The target is an IS3 family transposase from Piscirickettsia salmonis.

Target sequence: MVACNLVTLPRASYYRKKQHQSDDAEIISELKTLASKHKRWGCDKMVAYLKNKGKPWNHKRIRRVYIEMGLNT

Starting minibinder sequence: MSRKIRRLIRALRRAKKKKEIKRLGEELYNEAADYLEPFDARMIAEFIDDIDEEVSEEELEMIVDFIINAVIKNIRAAAARANQ

Structure prediction before any mutation:
């Protein structure tokens, strides 16, 4: 019994979101942890720390996620 | 890797006092300077500057680990270039 006003989920948006969310989710989690522990850190220290720990993400990708999270304020 | 750099790394890993760690970090930075890529050199200097009376033990341990790993990485990269 599905209501006739149920909004169908766009297929392209769903698949794109699922794929990208998985990739960025780990970066977001790591940045949230660092921001919680190191209130005075900016983007470059977080990038340097993550790359020093061997994470496979390049500067550009980490910086983009950092900005999207609103941490650059 | 020079014996002095190895000695400084060992001493830095063993040091417990913030003032001593800051001094050793500065010495290691100066001794390794010719090997450091500009970004890593700036980050090491900035993390050393973060060492003050307010730094937590957890952040201090992270800074020490960062400095040591960054120096080792840069020296290994320089050695790899010399072998080509």
């Amino acid at each position: 019994m599905v209501a006739c006003n149920l909004v169908t989920l766009p297929r392209a948006s769903y698949y794109r979101k699922k794929q990208h969310q998985s990739d960025d989710a780990e970066i977001i989690s790591e940045l949230k942890t660092l921001a919680s522990k190191h209130k005075r850190w900016g983007c470059d220290k977080m990038v340097a720390y993550l790359k020093n720990k061997g994470k496979p993400w390049n500067h550009k990708r980490i910086r983009r996620v950092y900005i999207e999270m609103g941490l650059n304020t | 890797m020079s014996r002095k750099i190895r000695r400084l790394i060992r001493a830095l890993r063993r040091a417990k006092k913030k003032k001593e760690i800051k001094r050793l970090g500065e010495e290691l930075y100066n001794e390794a300077a010719d090997y450091l890529e500009p970004f890593d050199a700036r980050m090491i200097a900035e993390f050393i500057d973060d060492i003050d009376e307010e730094v937590s033990e957890e952040e201090l341990e992270m800074i020490v680990d960062f400095i040591i790993n960054a120096v080792i990485k840069n020296i290994r990269a320089a050695a790899a270039r010399a072998n080509q």

All structures and outcomes here are computed predictions, and none has been confirmed by experiment.

## Trial 1: position 34

With glutamate in place of the binder's Asp34, predicted affinity is essentially unchanged. The mutation lengthens an acidic side chain in helix 2, but neither version makes steady contact with the target. The starting design remains the reference, against which the next trial is judged.

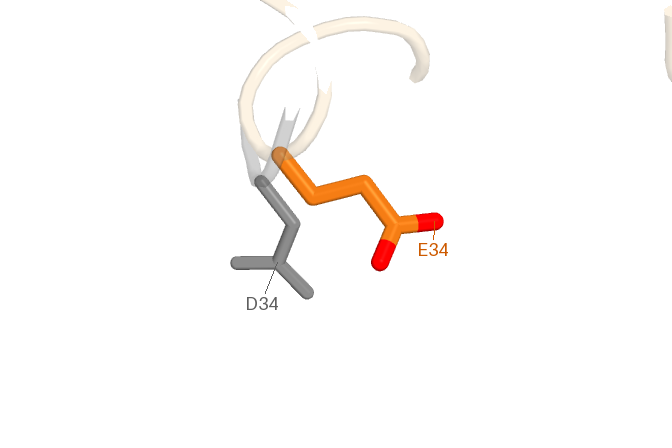
Glutamate (orange) in place of Asp34 (gray), with no target residue near enough to be drawn in blue. Dashes in these pictures mark polar contacts in a single prediction; the text counts only contacts that most of the models share.

## Trial 2: positions 11, 37 and 62

Glutamate in place of Ala11, aspartate in place of Glu37 and aspartate in place of Met62 together give a better predicted binder, which becomes the reference. Binder positions 11 and 37 make no steady target contact here.

In helix 4, Met62 packs against the target's Trp41 and Tyr49. Asp62 keeps those contacts and adds a salt bridge to target Lys37 and hydrogen bonds to His38 and Tyr49. This polar fit plausibly helps, though the three mutations share the credit.

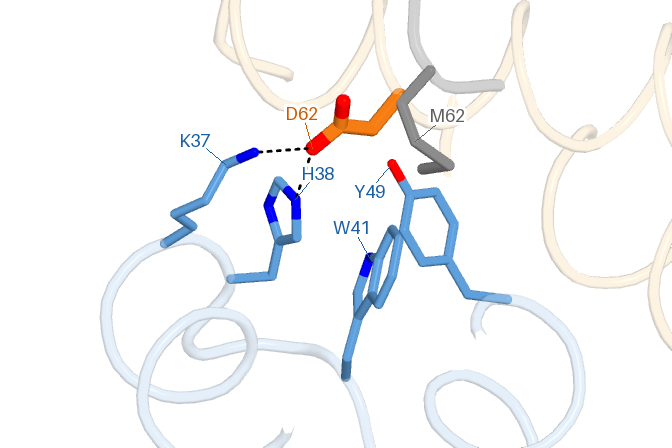
Aspartate in place of Met62, with target Lys37, His38, Trp41 and Tyr49.

## Trial 3: position 42

Lysine in place of Arg42 leaves computed binding about level, and arginine stays. From helix 3, arginine forms a salt bridge with the target's Asp44, which lysine only grazes. That bridge appears to contribute little.

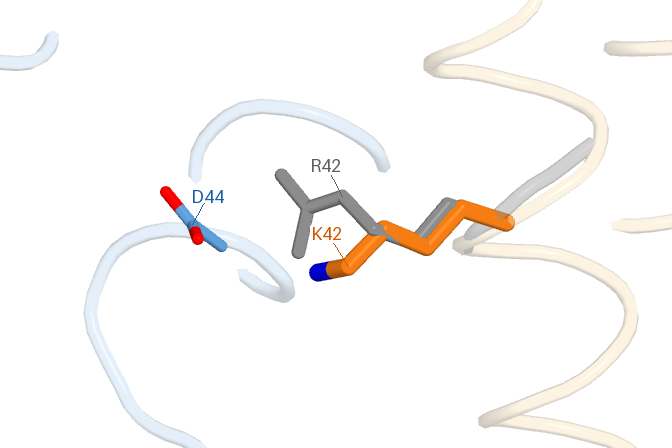
Lysine in place of Arg42, beside target Asp44.

## Trial 4: position 47

Tyrosine in place of Phe47 is disfavored by the calculation and is not kept. Both rings pack from helix 3 against the target's Trp41 and Lys45, and tyrosine adds a hydrogen bond to the Lys45 backbone. That bond may not repay the cost of taking a hydroxyl out of water.

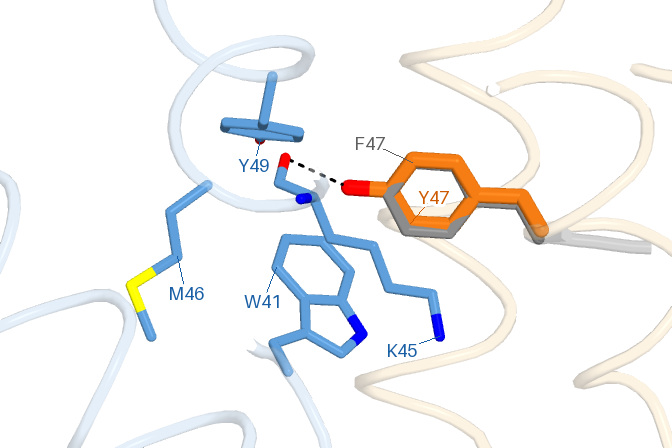
Tyrosine in place of Phe47, with target Trp41, Lys45, Met46 and Tyr49.

## Trial 5: position 45

Computed binding goes up with glycine in place of the binder's Ala45, and this design becomes the reference. Neither residue steadily touches the target. Elsewhere, binder Phe39 gains packing against target Val47, while binder Lys73 approaches the like-charged target Lys51. Helix 3 may settle differently, but the contacts offer no clear explanation.

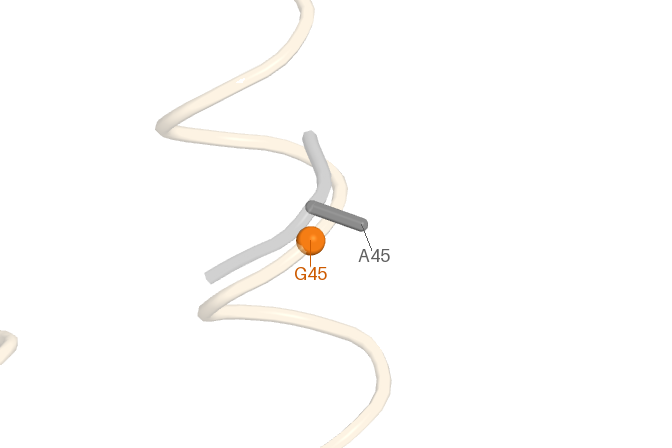
Glycine in place of Ala45, with no target residue close enough to show.

## Trial 6: position 62

Alanine in place of Asp62 is predicted to bind worse, so aspartate stays. The methyl group still touches the target's Trp41, but the salt bridge to Lys37, the hydrogen bond to His38 and the packing on His38 and Tyr49 disappear. This single mutation suggests that the aspartate side chain itself matters.

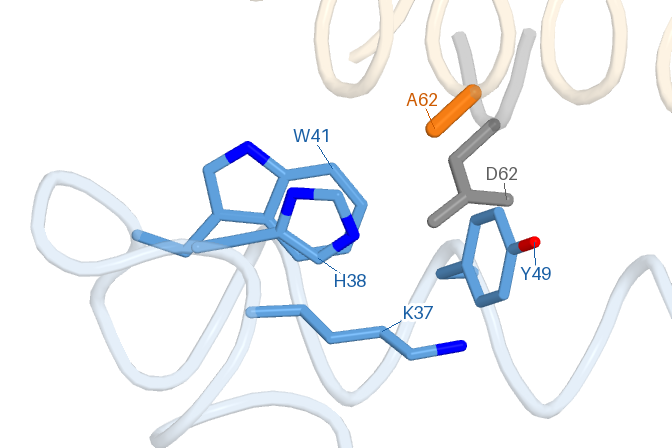
Alanine in place of Asp62, facing target Lys37, His38, Trp41 and Tyr49.

## Trial 7: position 62

With glutamine in place of Asp62, predicted affinity is lower, and the reference stands. Glutamine hydrogen-bonds to the target's His38 and Tyr49, but loses the Lys37 salt bridge and the packing on His38 and Trp41. Polarity alone seems insufficient without aspartate's charge or compact shape.

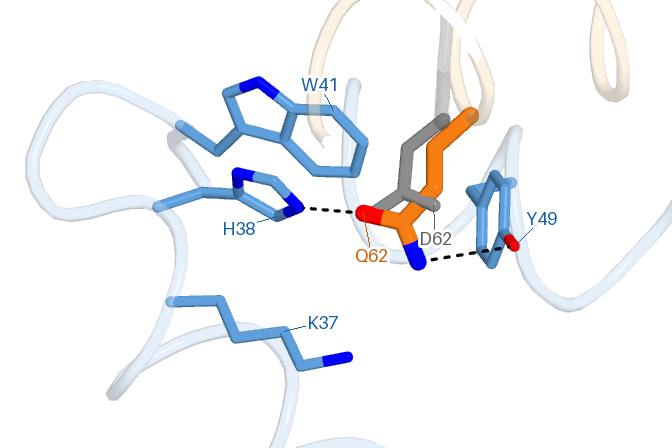
Glutamine in place of Asp62, near target Lys37, His38, Trp41 and Tyr49.

## Trial 8: position 66

Proline in place of Phe66 makes a far poorer predicted binder and is dropped. Phenylalanine lies against the target's Ala48, Tyr49 and Asn52, whereas proline reaches only Tyr49. Binder Asp37 and Asp40 also lose the salt bridges they make in the reference to target Lys51. Proline lacks the backbone hydrogen that a helix needs, so distortion of helix 4 is a likely cause.

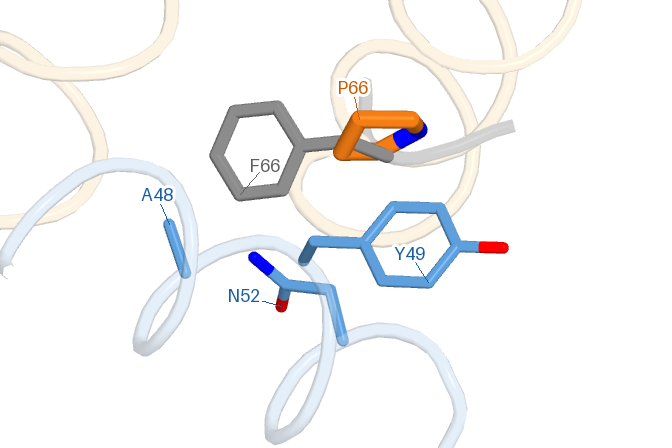
Proline in place of Phe66, with target Ala48, Tyr49 and Asn52.

## Trial 9: position 47

Computed binding goes down sharply with glutamine in place of Phe47, so phenylalanine is retained. Glutamine still meets the target's Trp41 and Lys45, but a flexible amide probably covers them less well than a nonpolar ring. Binder Phe39 also loses its hold on target Val47 and Lys51.

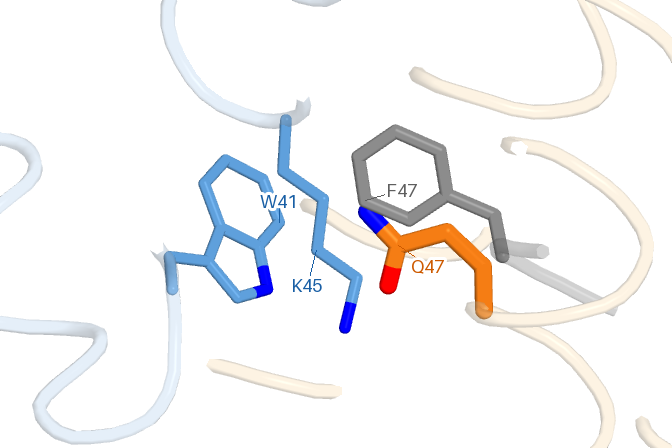
Glutamine in place of Phe47, against target Trp41 and Lys45.

## Trial 10: positions 40, 66 and 69

Asparagine in place of Asp40, isoleucine in place of Phe66 and threonine in place of Asn69 are together disfavored by the calculation, and none is kept. Neutral Asn40 gives up aspartate's salt bridge to target Lys51 and hydrogen bond to target Asn52. Ile66 loses contact with the target's Ala48, while Thr69 adds a hydrogen bond to its Asn52. The lost charge pairing may matter, but the effects cannot be separated.

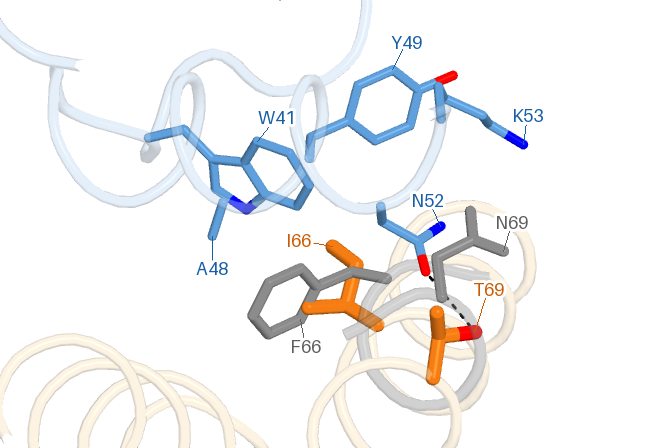
Isoleucine in place of Phe66 and threonine in place of Asn69, with target Trp41, Ala48, Tyr49, Asn52 and Lys53.

## Trial 11: positions 55, 62 and 66

A design with leucine in place of Val55, arginine in place of Asp62 and tyrosine in place of Phe66 is predicted to bind much worse and is set aside. The binder shifts on the target. Arg62 loses aspartate's links to target Lys37, His38 and Trp41, Tyr66 no longer packs on target Tyr49, and Leu55 brushes target His38 instead of Arg40. Reversing the charge near a lysine is a plausible cause, though it is not tested alone.

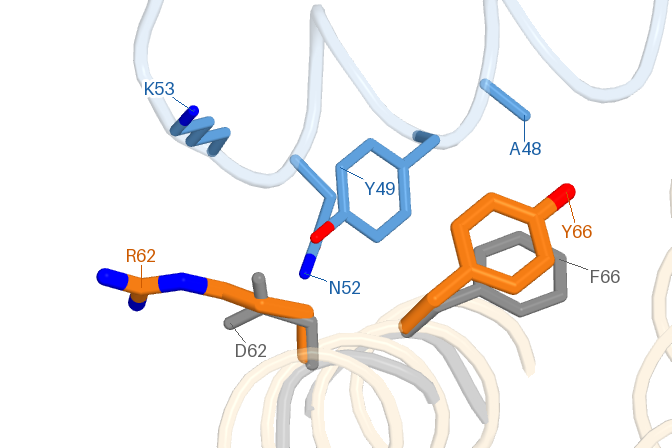
Arginine in place of Asp62 and tyrosine in place of Phe66, with the old binder laid onto the new pose near target Ala48, Tyr49, Asn52 and Lys53.

## Trial 12: position 47

Tyrosine in place of Phe47, now in the reference carrying Gly45, gives much lower predicted affinity and is again discarded. As before, it packs on the target's Trp41 and Lys45 and hydrogen-bonds to the Lys45 backbone. The contacts do not explain the larger penalty, but both trials suggest that a hydroxyl suits this spot poorly.

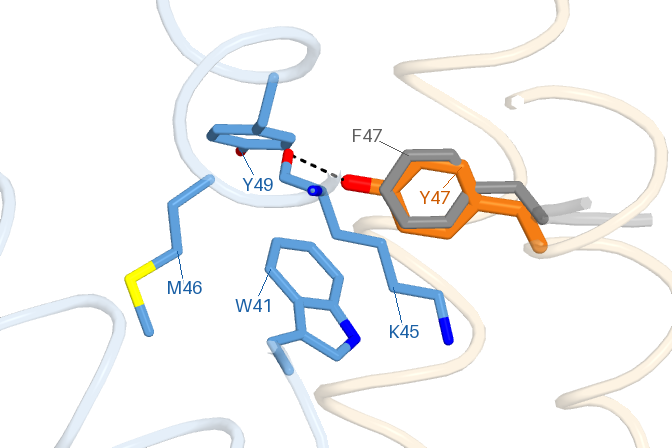
Tyrosine in place of Phe47, alongside target Trp41, Lys45, Met46 and Tyr49.

## Trial 13: position 55

Tyrosine in place of Val55 yields a poorer predicted binder, so valine stays. This loop residue only skims the target's Arg40, and tyrosine adds just a light touch on Lys45. Meanwhile, binder Asp52 loses its salt bridge to target Arg40, and binder Glu59 lets go of target Trp41. The bulky ring may displace these neighbors.

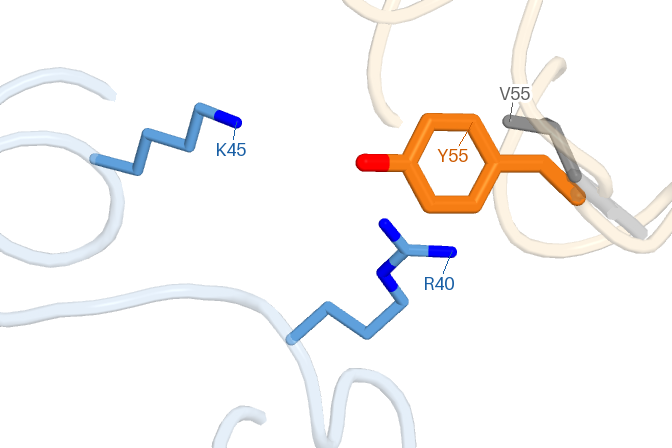
Tyrosine in place of Val55, near target Arg40 and Lys45.

## Trial 14: positions 39, 62 and 69

With methionine in place of Phe39, valine in place of Asp62 and glutamine in place of Asn69, computed binding goes down steeply, and the reference is unchanged. Phe39 packs on the target's Asp44, Val47, Ala48 and Lys51, whereas methionine finds no steady contact. Val62 touches target Trp41 and Tyr49 but cannot pair with Lys37 or His38, and Gln69 scarcely reaches target Asn52. With both helices losing contacts, no single mutation can be blamed.

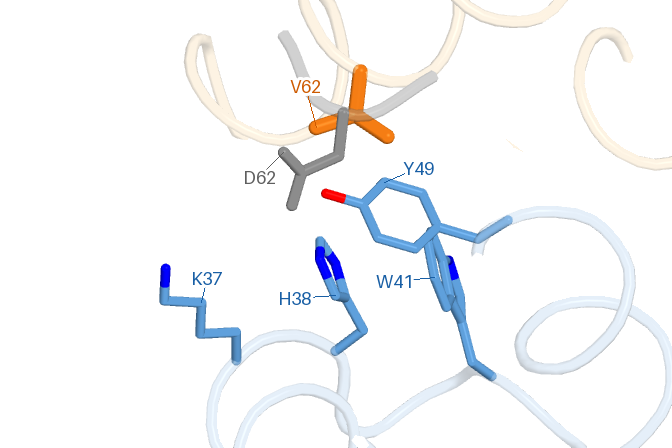
Valine in place of Asp62, with target Lys37, His38, Trp41 and Tyr49.

## Trial 15: position 43

Valine in place of Met43 is predicted to bind about as well, and methionine is kept. Both pack from helix 3 against the target's Asp44, Lys45 and Ala48, so a smaller hydrophobic side chain seems sufficient.

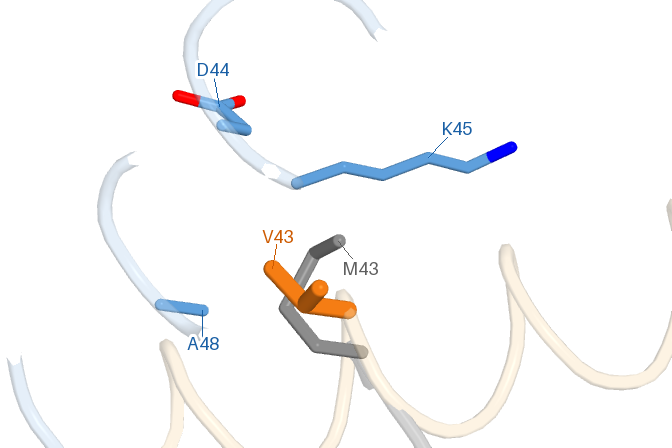
Valine in place of Met43, against target Asp44, Lys45 and Ala48.

## Trial 16: position 66

Threonine in place of Phe66 is favored by the calculation and enters the reference. It keeps the packing on the target's Ala48 but gives up Tyr49 and Asn52. Further along helix 4, binder Asn69 gains a hydrogen bond to the backbone of target Asn52, and binder Lys73 also hydrogen-bonds to that residue. A smaller side chain may make room for these bonds, provided that, unlike proline, it preserves the helical backbone.

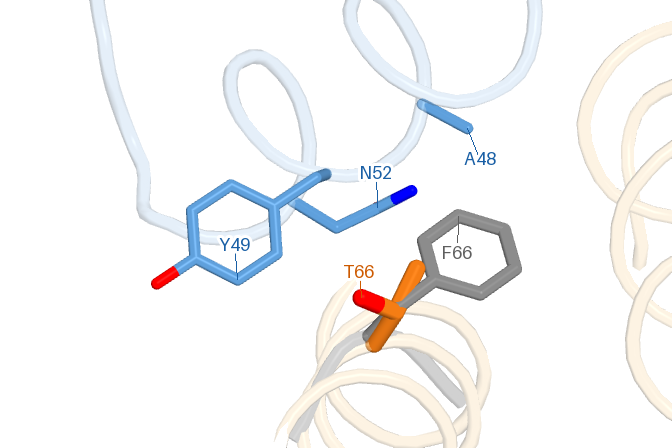
Threonine in place of Phe66, with target Ala48, Tyr49 and Asn52.

## Trial 17: position 39

Predicted affinity is lower with tryptophan in place of Phe39, and the mutation is dropped. The larger ring still covers the target's Asp44, Val47, Ala48 and Lys51 but misses His59, which phenylalanine reaches. Neighboring binder Asp40 also loses its hydrogen bond to target Asn52, suggesting a less exact fit.

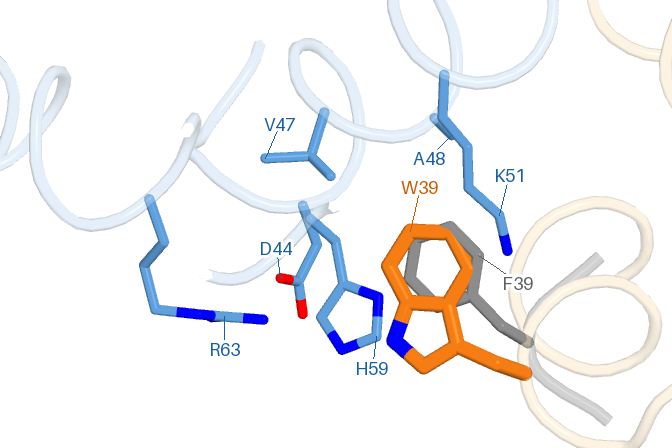
Tryptophan in place of Phe39, among target Asp44, Val47, Ala48, Lys51, His59 and Arg63.

## Trial 18: position 52

Tyrosine in place of the binder's Asp52 is strongly disfavored by the calculation, so aspartate remains. This loop residue trades a salt bridge with target Arg40 for a hydrogen bond, and binder Glu54 loses its own bridge to that arginine. A neutral ring seems a poor substitute for a carboxylate here.

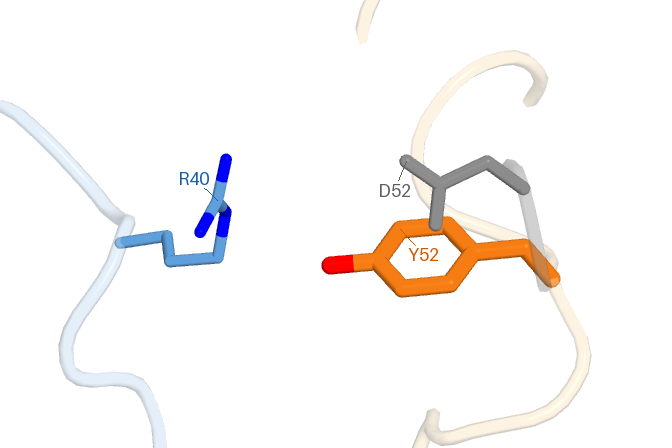
Tyrosine in place of Asp52, beside target Arg40.

## Trial 19: position 39

Threonine in place of Phe39 is predicted to bind far worse and is not adopted. It makes no steady contact with the target patch that phenylalanine covers, probably because it is too short. Binder Asp40, Arg42 and Thr66 also lose interactions with the target, so the ring may help seat the whole binder.

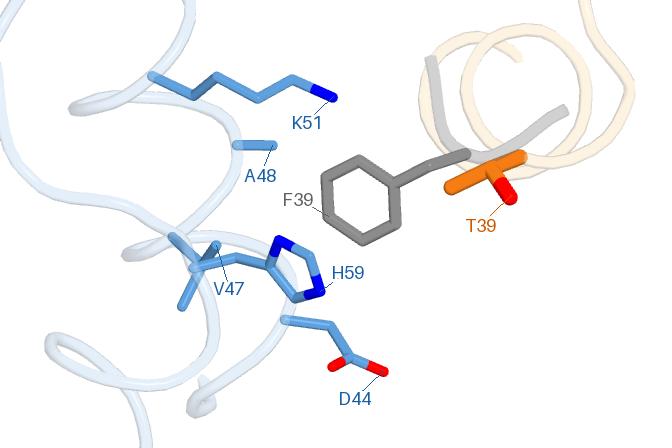
Threonine in place of Phe39, facing target Asp44, Val47, Ala48, Lys51 and His59.

## The final design

The best design is the reference from trial 16, a far better predicted binder than the start. It carries Glu11, Asp37, Gly45, Asp62 and Thr66.

Final sequence: MSRKIRRLIRELRRAKKKKEIKRLGEELYNEAADYLDPFDARMIGEFIDDIDEEVSEEELEDIVDTIINAVIKNIRAAAARANQ

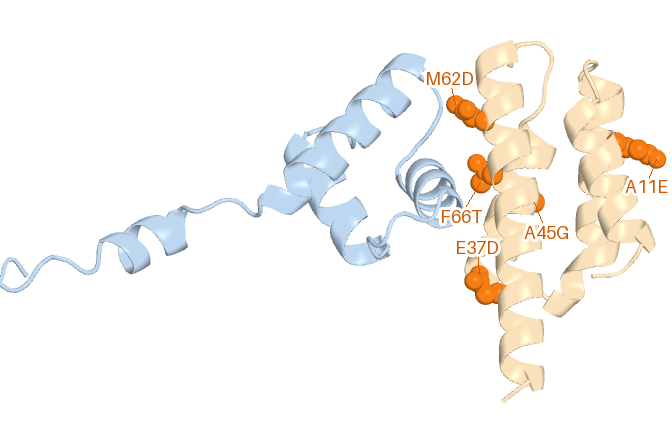
The final complex, with the target pale blue, the binder pale orange and side chains that differ from the start as orange spheres.

The predictions favor two phenylalanines on binder helix 3: Phe39 over the target patch around Val47 and Ala48, and Phe47 against target Trp41 and Lys45. Between them, position 43 accepts methionine or valine, and lysine is tolerated at 42. Glycine is preferred to alanine at 45, for unclear reasons.

Around this core, the calculation favors acidic side chains facing the target's positive charges, most clearly binder Asp62 at target Lys37 and His38, and binder Asp52 at target Arg40. Binder Asp37 and Asp40 pair with target Lys51, Asp50 with Lys45 and Glu54 with Arg40, though none of these is tested alone. At binder position 66, threonine is preferred, with Asn69 and Lys73 hydrogen-bonding to target Asn52.

The predictions argue against a larger ring or a short polar residue at binder position 39, polar groups at 47, loss of the charge at 52 or 62, a bulky ring at 55 and proline at 66.